User: The target is the antibiotic biosynthesis monooxygenase from Microbispora.

Target sequence: MLAVIRYSVPGARTEEFATQARAILDLLAAQPGYLRGRLGRAVDEPALWALVSEWEGAGHYRRALSAARMEMYPLMTLMINEPGAFEEVYTPPGAGVNAGTTGSGTTGRGTTGKA

Starting minibinder: HMSGRERRERRERLERELAAFLRFFRHMLREMAGLRKEEEGASEEQREADARRAREEYAQMQARLERMKRELAGV

In silico complex, binder last:
Amino acid sequence: MLAVIRYSVPGARTEEFATQARAILDLLAAQPGYLRGRLGRAVDEPALWALVSEWEGAGHYRRALSAARMEMYPLMTLMINEPGAFEEVYTPPGAGVNAGTTGSGTTGRGTTGKA
Amino acid sequence: HMSGRERRERRERLERELAAFLRFFRHMLREMAGLRKEEEGASEEQREADARRAREEYAQMQARLERMKRELAGV
């Protein structure tokens, strides 16, 4: 499960936003089924931020969103309301990388011999 | 007490906050409903528990919406 939450952040609110978004990501990272996450900023659009996370499953992400709802409220006016939850359709066979794929496209030799 | 300008400014701010809450609430409801549909292998018991939790969350959000509406009506 791939998740993207997009924000449009005025320059005057950058420090406040970064502090609050970091707290949201830390809370998500404590939830069952969390795999990894990043808080990023667009390289050519300084107001555009993305909170990106990966989850073992849709149920895990749904419960994590429920748990983080109170922390998300202060940022609701900045949130870009676009679809943000994506099933994984394809993940390349990964030598040395453990991706949390649900693996419907995985054929039986998807072993990671070095990891 | 508040001037007419101050009262109008507060009303406008509350209206913007209410609109943002409605957008956020609708977005979250849609996304969580989609996530519930994508959850594979859920037992009948798990689906029922999730539906009950969803109804409780919806009720809490509705109560918050009604409180915001009352605050706006008082301005």

Advisor: Every structure and outcome here is a computed prediction, and none is measured in an assay.

User: The first round is M28->F. Binder M28, on helix 1, rests against target L65. What happens?

Advisor: The variant is far superior by the score and becomes the baseline. F28 keeps target L65 and also reaches R69, against which binder E57 now packs. The larger ring probably fills this space better than methionine.

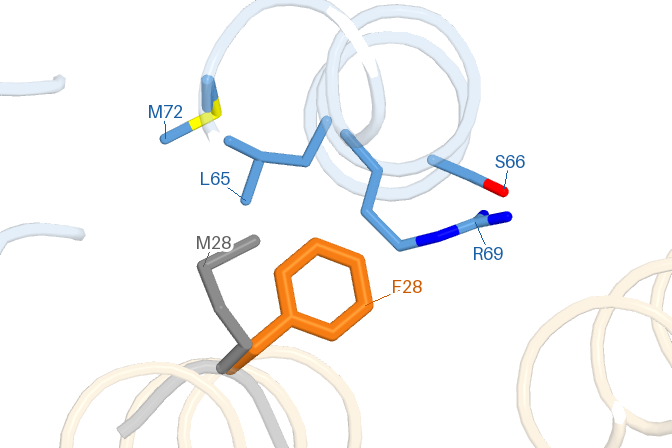
M28->F near target L65, S66, R69 and M72, with the old side chain gray, the new one orange and target residues blue. In every panel, a dashed line is a polar contact in that particular model; the text goes by what most predictions agree on, which may be fewer bonds.

User: What about E39->N/Q46->R/R64->I? E39 touches target G59 and forms a salt bridge with R63, Q46 grazes that same arginine, and R64 lies against target Y73.

Advisor: The modelled interface deteriorates, so the baseline stays. N39 hardly reaches target R63, while R46 presses a like charge against it, plausibly a poor exchange. Binder E31 also trades hydrogen bonds to the target backbone at G84 and A85 for a salt bridge with R62.

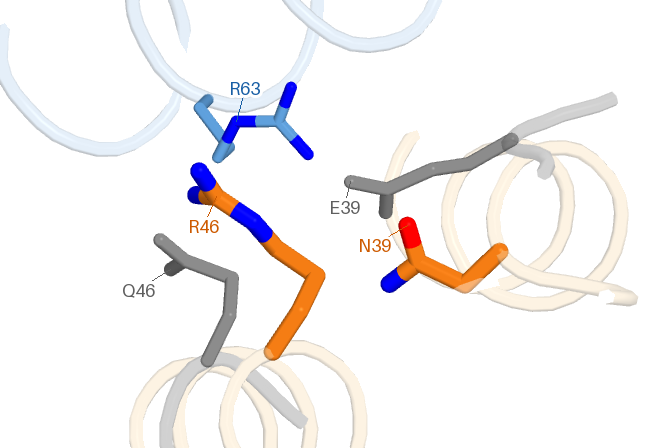
E39->N and Q46->R beside target R63, with the old binder laid onto the new pose.

User: And R26->L/E39->R/Q60->T? R26 has no lasting target contact, E39 pairs with target R63, and Q60 hydrogen-bonds to target R69.

Advisor: This is computed to be strongly unfavorable, and no reliable pose emerges. Reversing the charge beside target R63 is a reasonable suspect, but the edits cannot be separated.

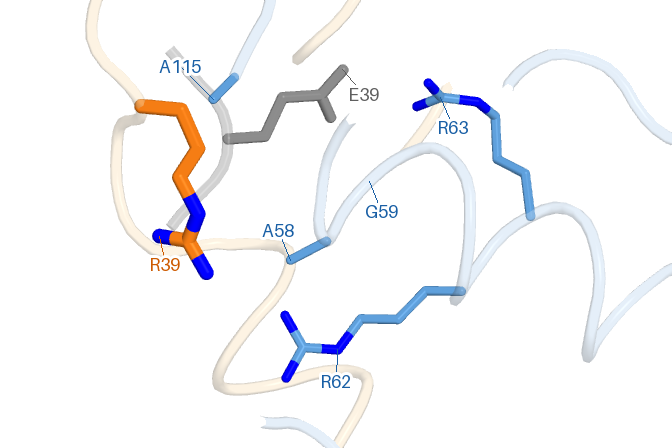
E39->R with target A58, G59, R62, R63 and A115.

User: How does F24->Y/R36->Q/E57->R fare? F24 sits among target R69, M72, Y73, M76 and M79. R36 is near target R62, and E57 bonds with target S66 and R69.

Advisor: It is far inferior by the score, and the binder's placement is uncertain. A hydroxyl in a largely nonpolar patch could be costly, as could turning the salt bridge with target R69 into repulsion.

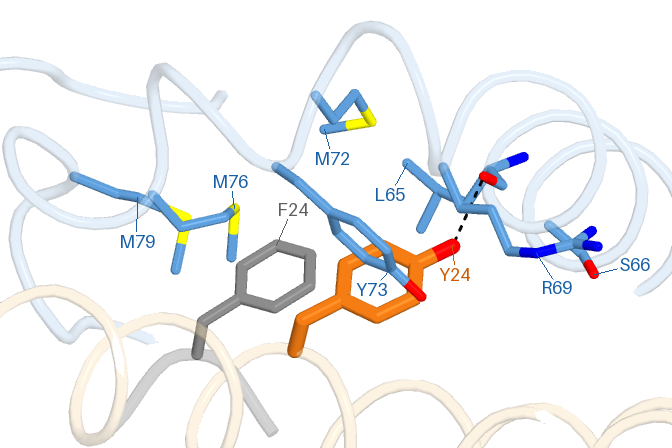
F24->Y amid target L65, S66, R69, M72, Y73, M76 and M79.

User: What does Q46->R do alone? This helix 2 glutamine only brushes target R63.

Advisor: The modelled interface deteriorates sharply, leaving no dependable pose. Repulsion from target R63 may contribute on this baseline, though there are no contacts to confirm it.

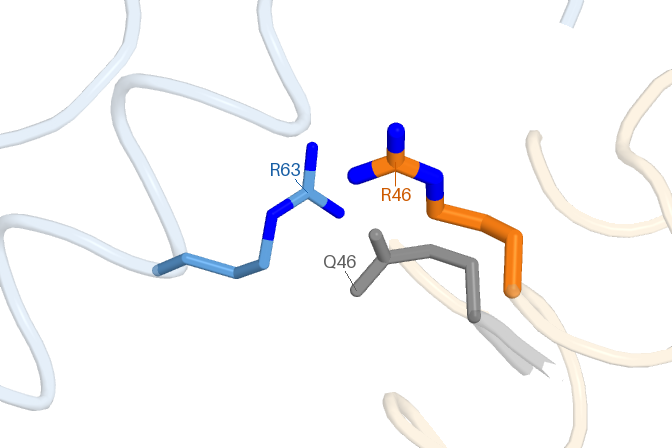
Q46->R next to target R63.

User: And M61->F, where the helix 2 methionine leans on target R69?

Advisor: By the score it is far inferior. The binder cannot be placed with confidence, so the contacts offer no explanation.

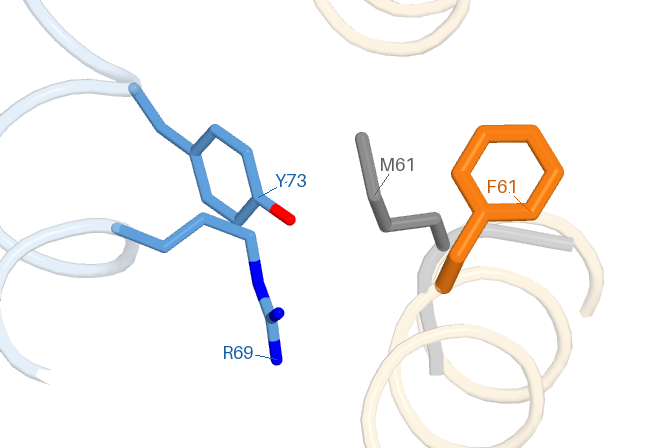
M61->F with target R69 and Y73.

User: Next is F21->D/F24->V/E31->R. Both phenylalanines touch target Y73 and M76, and E31 hydrogen-bonds to the target backbone at G84 and A85.

Advisor: The set is computed to be highly unfavorable and gives no trustworthy pose. Losing both rings likely strips away nonpolar packing, and R31 may be repelled by target R62. No single edit can be blamed.

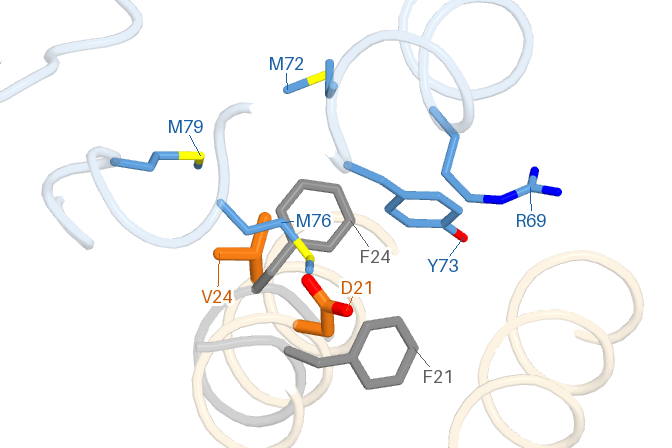
F24->V and F21->D near target R69, M72, Y73, M76 and M79, with the variant laid onto the earlier design's pose.

User: What of M32->Y/E57->Q/R64->I? M32 touches target R62, L65 and S66, E57 bonds with target S66 and R69, and R64 meets target Y73.

Advisor: The variant is far inferior by the score, with its pose unresolved. Glutamine cannot keep the salt bridge to target R69 and tyrosine may crowd the target helix, but both explanations are conjecture.

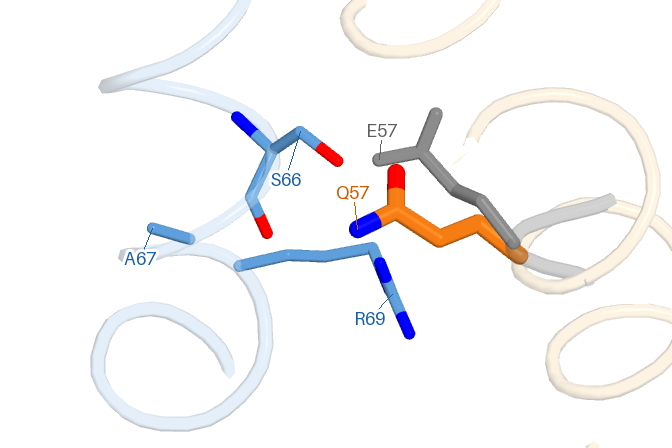
E57->Q near target S66, A67 and R69, with the variant laid onto the earlier design's pose.

User: And R64->I by itself, replacing the helix 2 arginine that lies on target Y73?

Advisor: The modelled interface deteriorates greatly, so the baseline still carries only M28->F. I64 touches target M70 and Y73, but binder F24, H27 and F28 lose target M72, N81 and L65, respectively. The local gain seems to cost helix 1 packing in this setting.

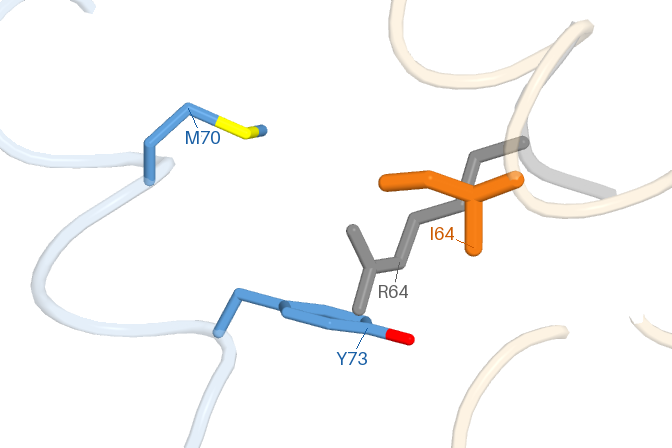
R64->I beside target M70 and Y73.

User: How about E39->N/M61->F/R64->I? E39 contacts target G59 and R63, M61 target R69, and R64 target Y73.

Advisor: The combination is superior by the score, and all three edits join the baseline. N39 hydrogen-bonds to target R63, F61 rests on target R69, and I64 covers target M70 and Y73. Binder F28 gains target M72, while binder E31 leaves the target backbone at G84 and A85 to bond with R62.

M61->F and R64->I are each computed to be very unfavorable alone, so the edits appear to depend on one another, perhaps through a small shift in how the binder sits.

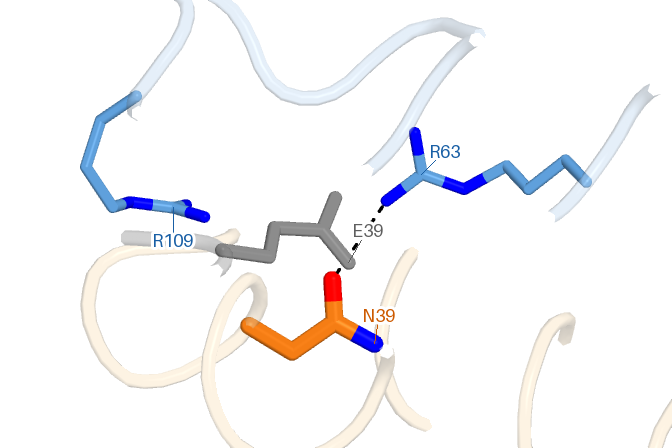
E39->N with target R63 and R109, the old binder laid onto the new pose.

User: What about E17->W/G41->Y/Q46->Y? E17 skims target M76, G41 is in the loop without a regular partner, and Q46 now lies against target R63.

Advisor: That is computed to be very unfavorable, and no convincing pose results. The bulky rings may obstruct the fit, but the cause remains open.

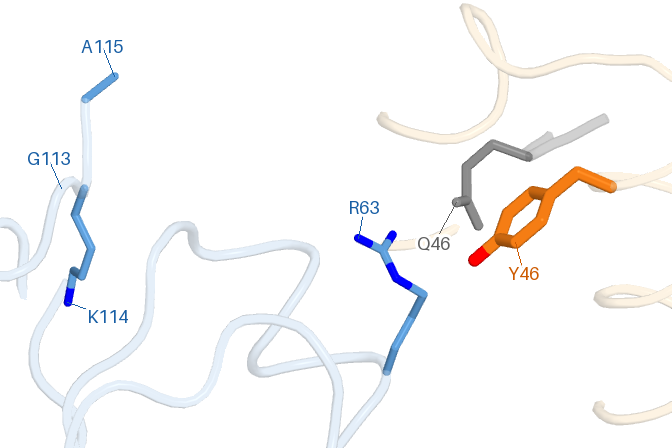
Q46->Y with target R63, G113, K114 and A115.

User: And F24->Y/E38->D/E56->S? F24 contacts target M72, Y73, M76 and M79. E38 touches target A58 and G59 and pairs with R62, while E56 scarcely reaches target R69.

Advisor: The modelled interface deteriorates severely. Y24 retains only target Y73 and M76, and binder F28 loses target L65 and M72. D38 keeps the salt bridge, and S56 makes no stable contact. The lost packing suggests that the tyrosine hydroxyl suits this methionine-rich patch poorly, though that edit is never tested alone.

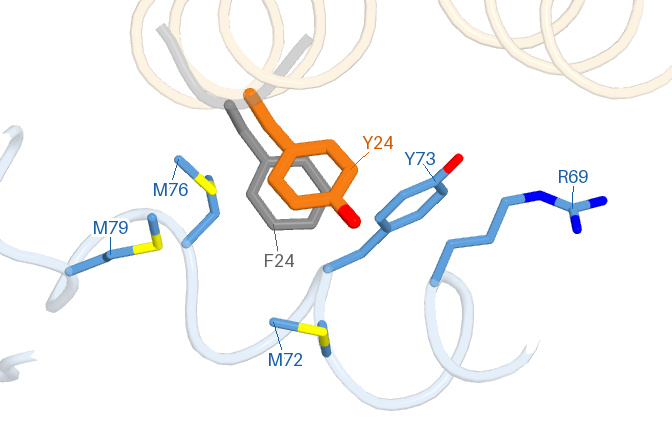
F24->Y among target R69, M72, Y73, M76 and M79.

User: What does L35->F do? This helix 1 leucine nestles against target G59, R62 and R63.

Advisor: It is far inferior by the score. F35 keeps target G59 and R62 but loses R63, and binder N39, Q46 and D50 also lose interactions with that arginine. The ring is probably the wrong shape for this snug site.

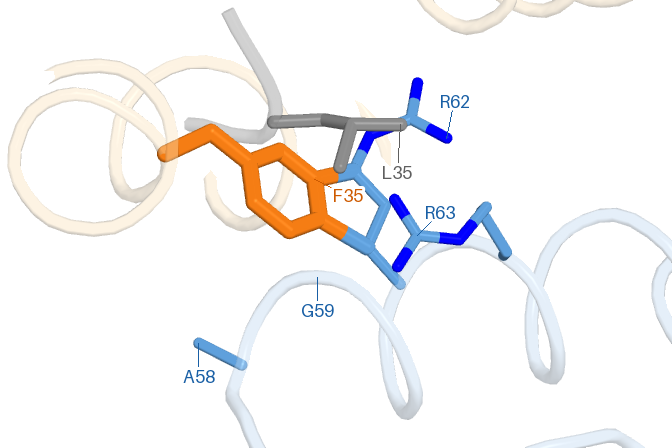
L35->F against target A58, G59, R62 and R63.

User: Then D50->Y/Q60->D/I64->V? D50 forms a salt bridge with target R63, Q60 contacts target R69 and M70, and I64 touches target M70 and Y73.

Advisor: These are computed to be unfavorable together. D60 gains a salt bridge with target R69, but Y50 has no steady partner and V64 loses target M70. The losses apparently outweigh the new charge pair.

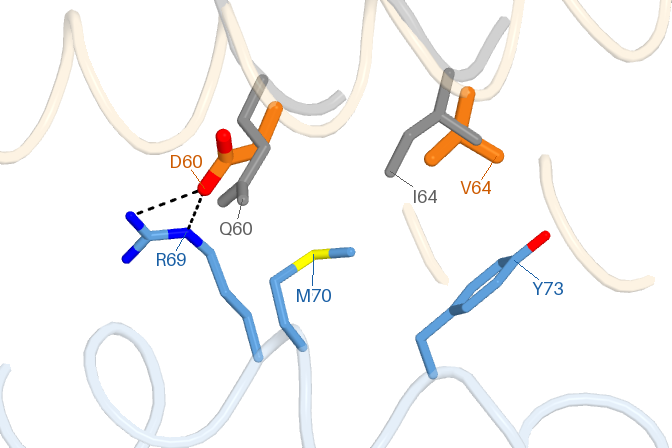
Q60->D and I64->V with target R69, M70 and Y73.

User: How does Q46->R fare on this baseline, where the glutamine rests on target R63?

Advisor: It is about level by the score and is not carried forward. R46 touches target R63 despite the like charge, and binder N39 loses its hydrogen bond there. Given the large penalty earlier, the effect seems to depend on the surrounding residues.

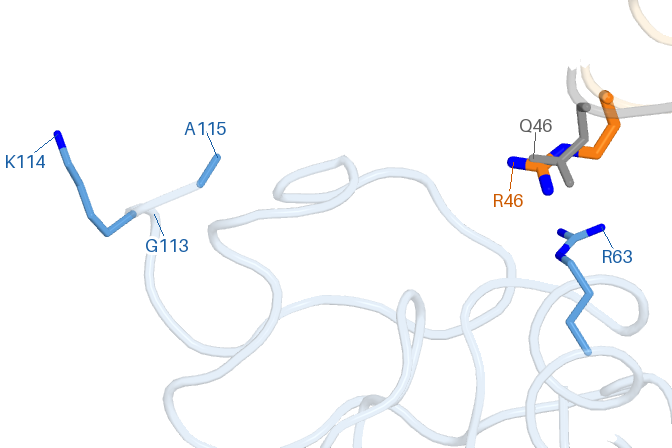
Q46->R with target R63, G113, K114 and A115.

User: And L29->E, at a helix 1 position with no persistent target contact?

Advisor: The modelled interface is essentially unchanged, and the baseline keeps leucine. E29 finds no lasting partner either, which likely explains the tolerance.

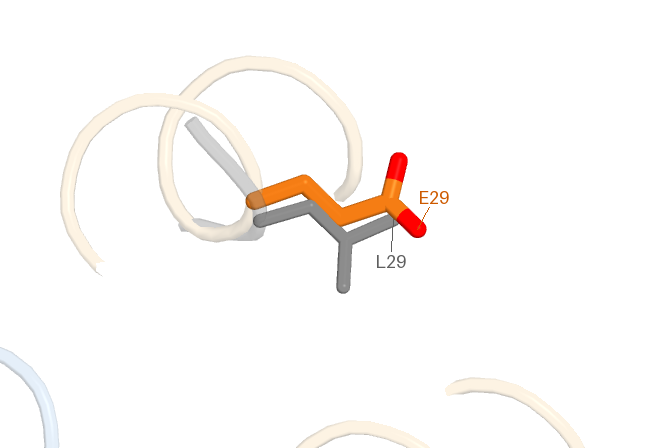
L29->E, with no target residue near enough to draw.

User: Which design is best overall?

Advisor: It is M28->F/E39->N/M61->F/R64->I, which is far superior to the start by the score and has a confidently predicted interface.

Its sequence: HMSGRERRERRERLERELAAFLRFFRHFLREMAGLRKENEGASEEQREADARRAREEYAQFQAILERMKRELAGV

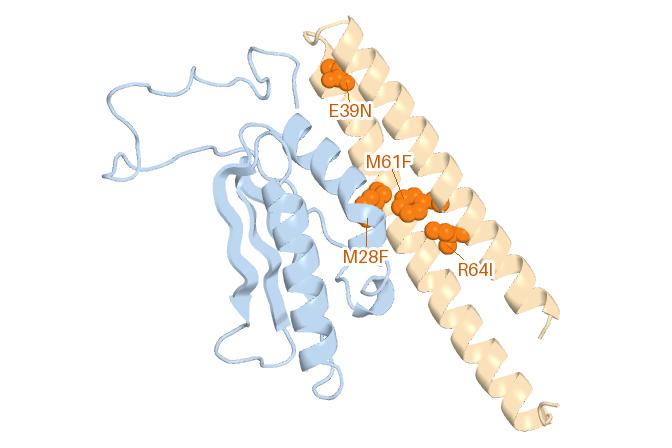
The final complex, with the target pale blue, the binder pale orange and side chains that differ from the start as orange spheres.

User: What does this target want from a binder?

Advisor: The predictions favor a nonpolar face on helix 1, with F21, F24 and F28 covering target L65, R69, M72, Y73, M76 and M79. Phenylalanine at 28 has the clearest support, and leucine is preferred to phenylalanine at 35. On helix 2, F61 and I64 cover target R69, M70 and Y73, but are favored only as a set with N39.

Around the target's arginines, the predictions favor acidic or neutral polar partners: binder E31 and E38 for R62, binder N39 and D50 for R63, and binder E57 and Q60 for R69. They disfavor variants that put arginine at binder positions 31, 39 or 57, or that replace F21 or F24 with smaller or more polar side chains, although that evidence comes from combined edits. Arginine at 46 is at best neutral, and an edit's computed effect on one baseline may not hold on another.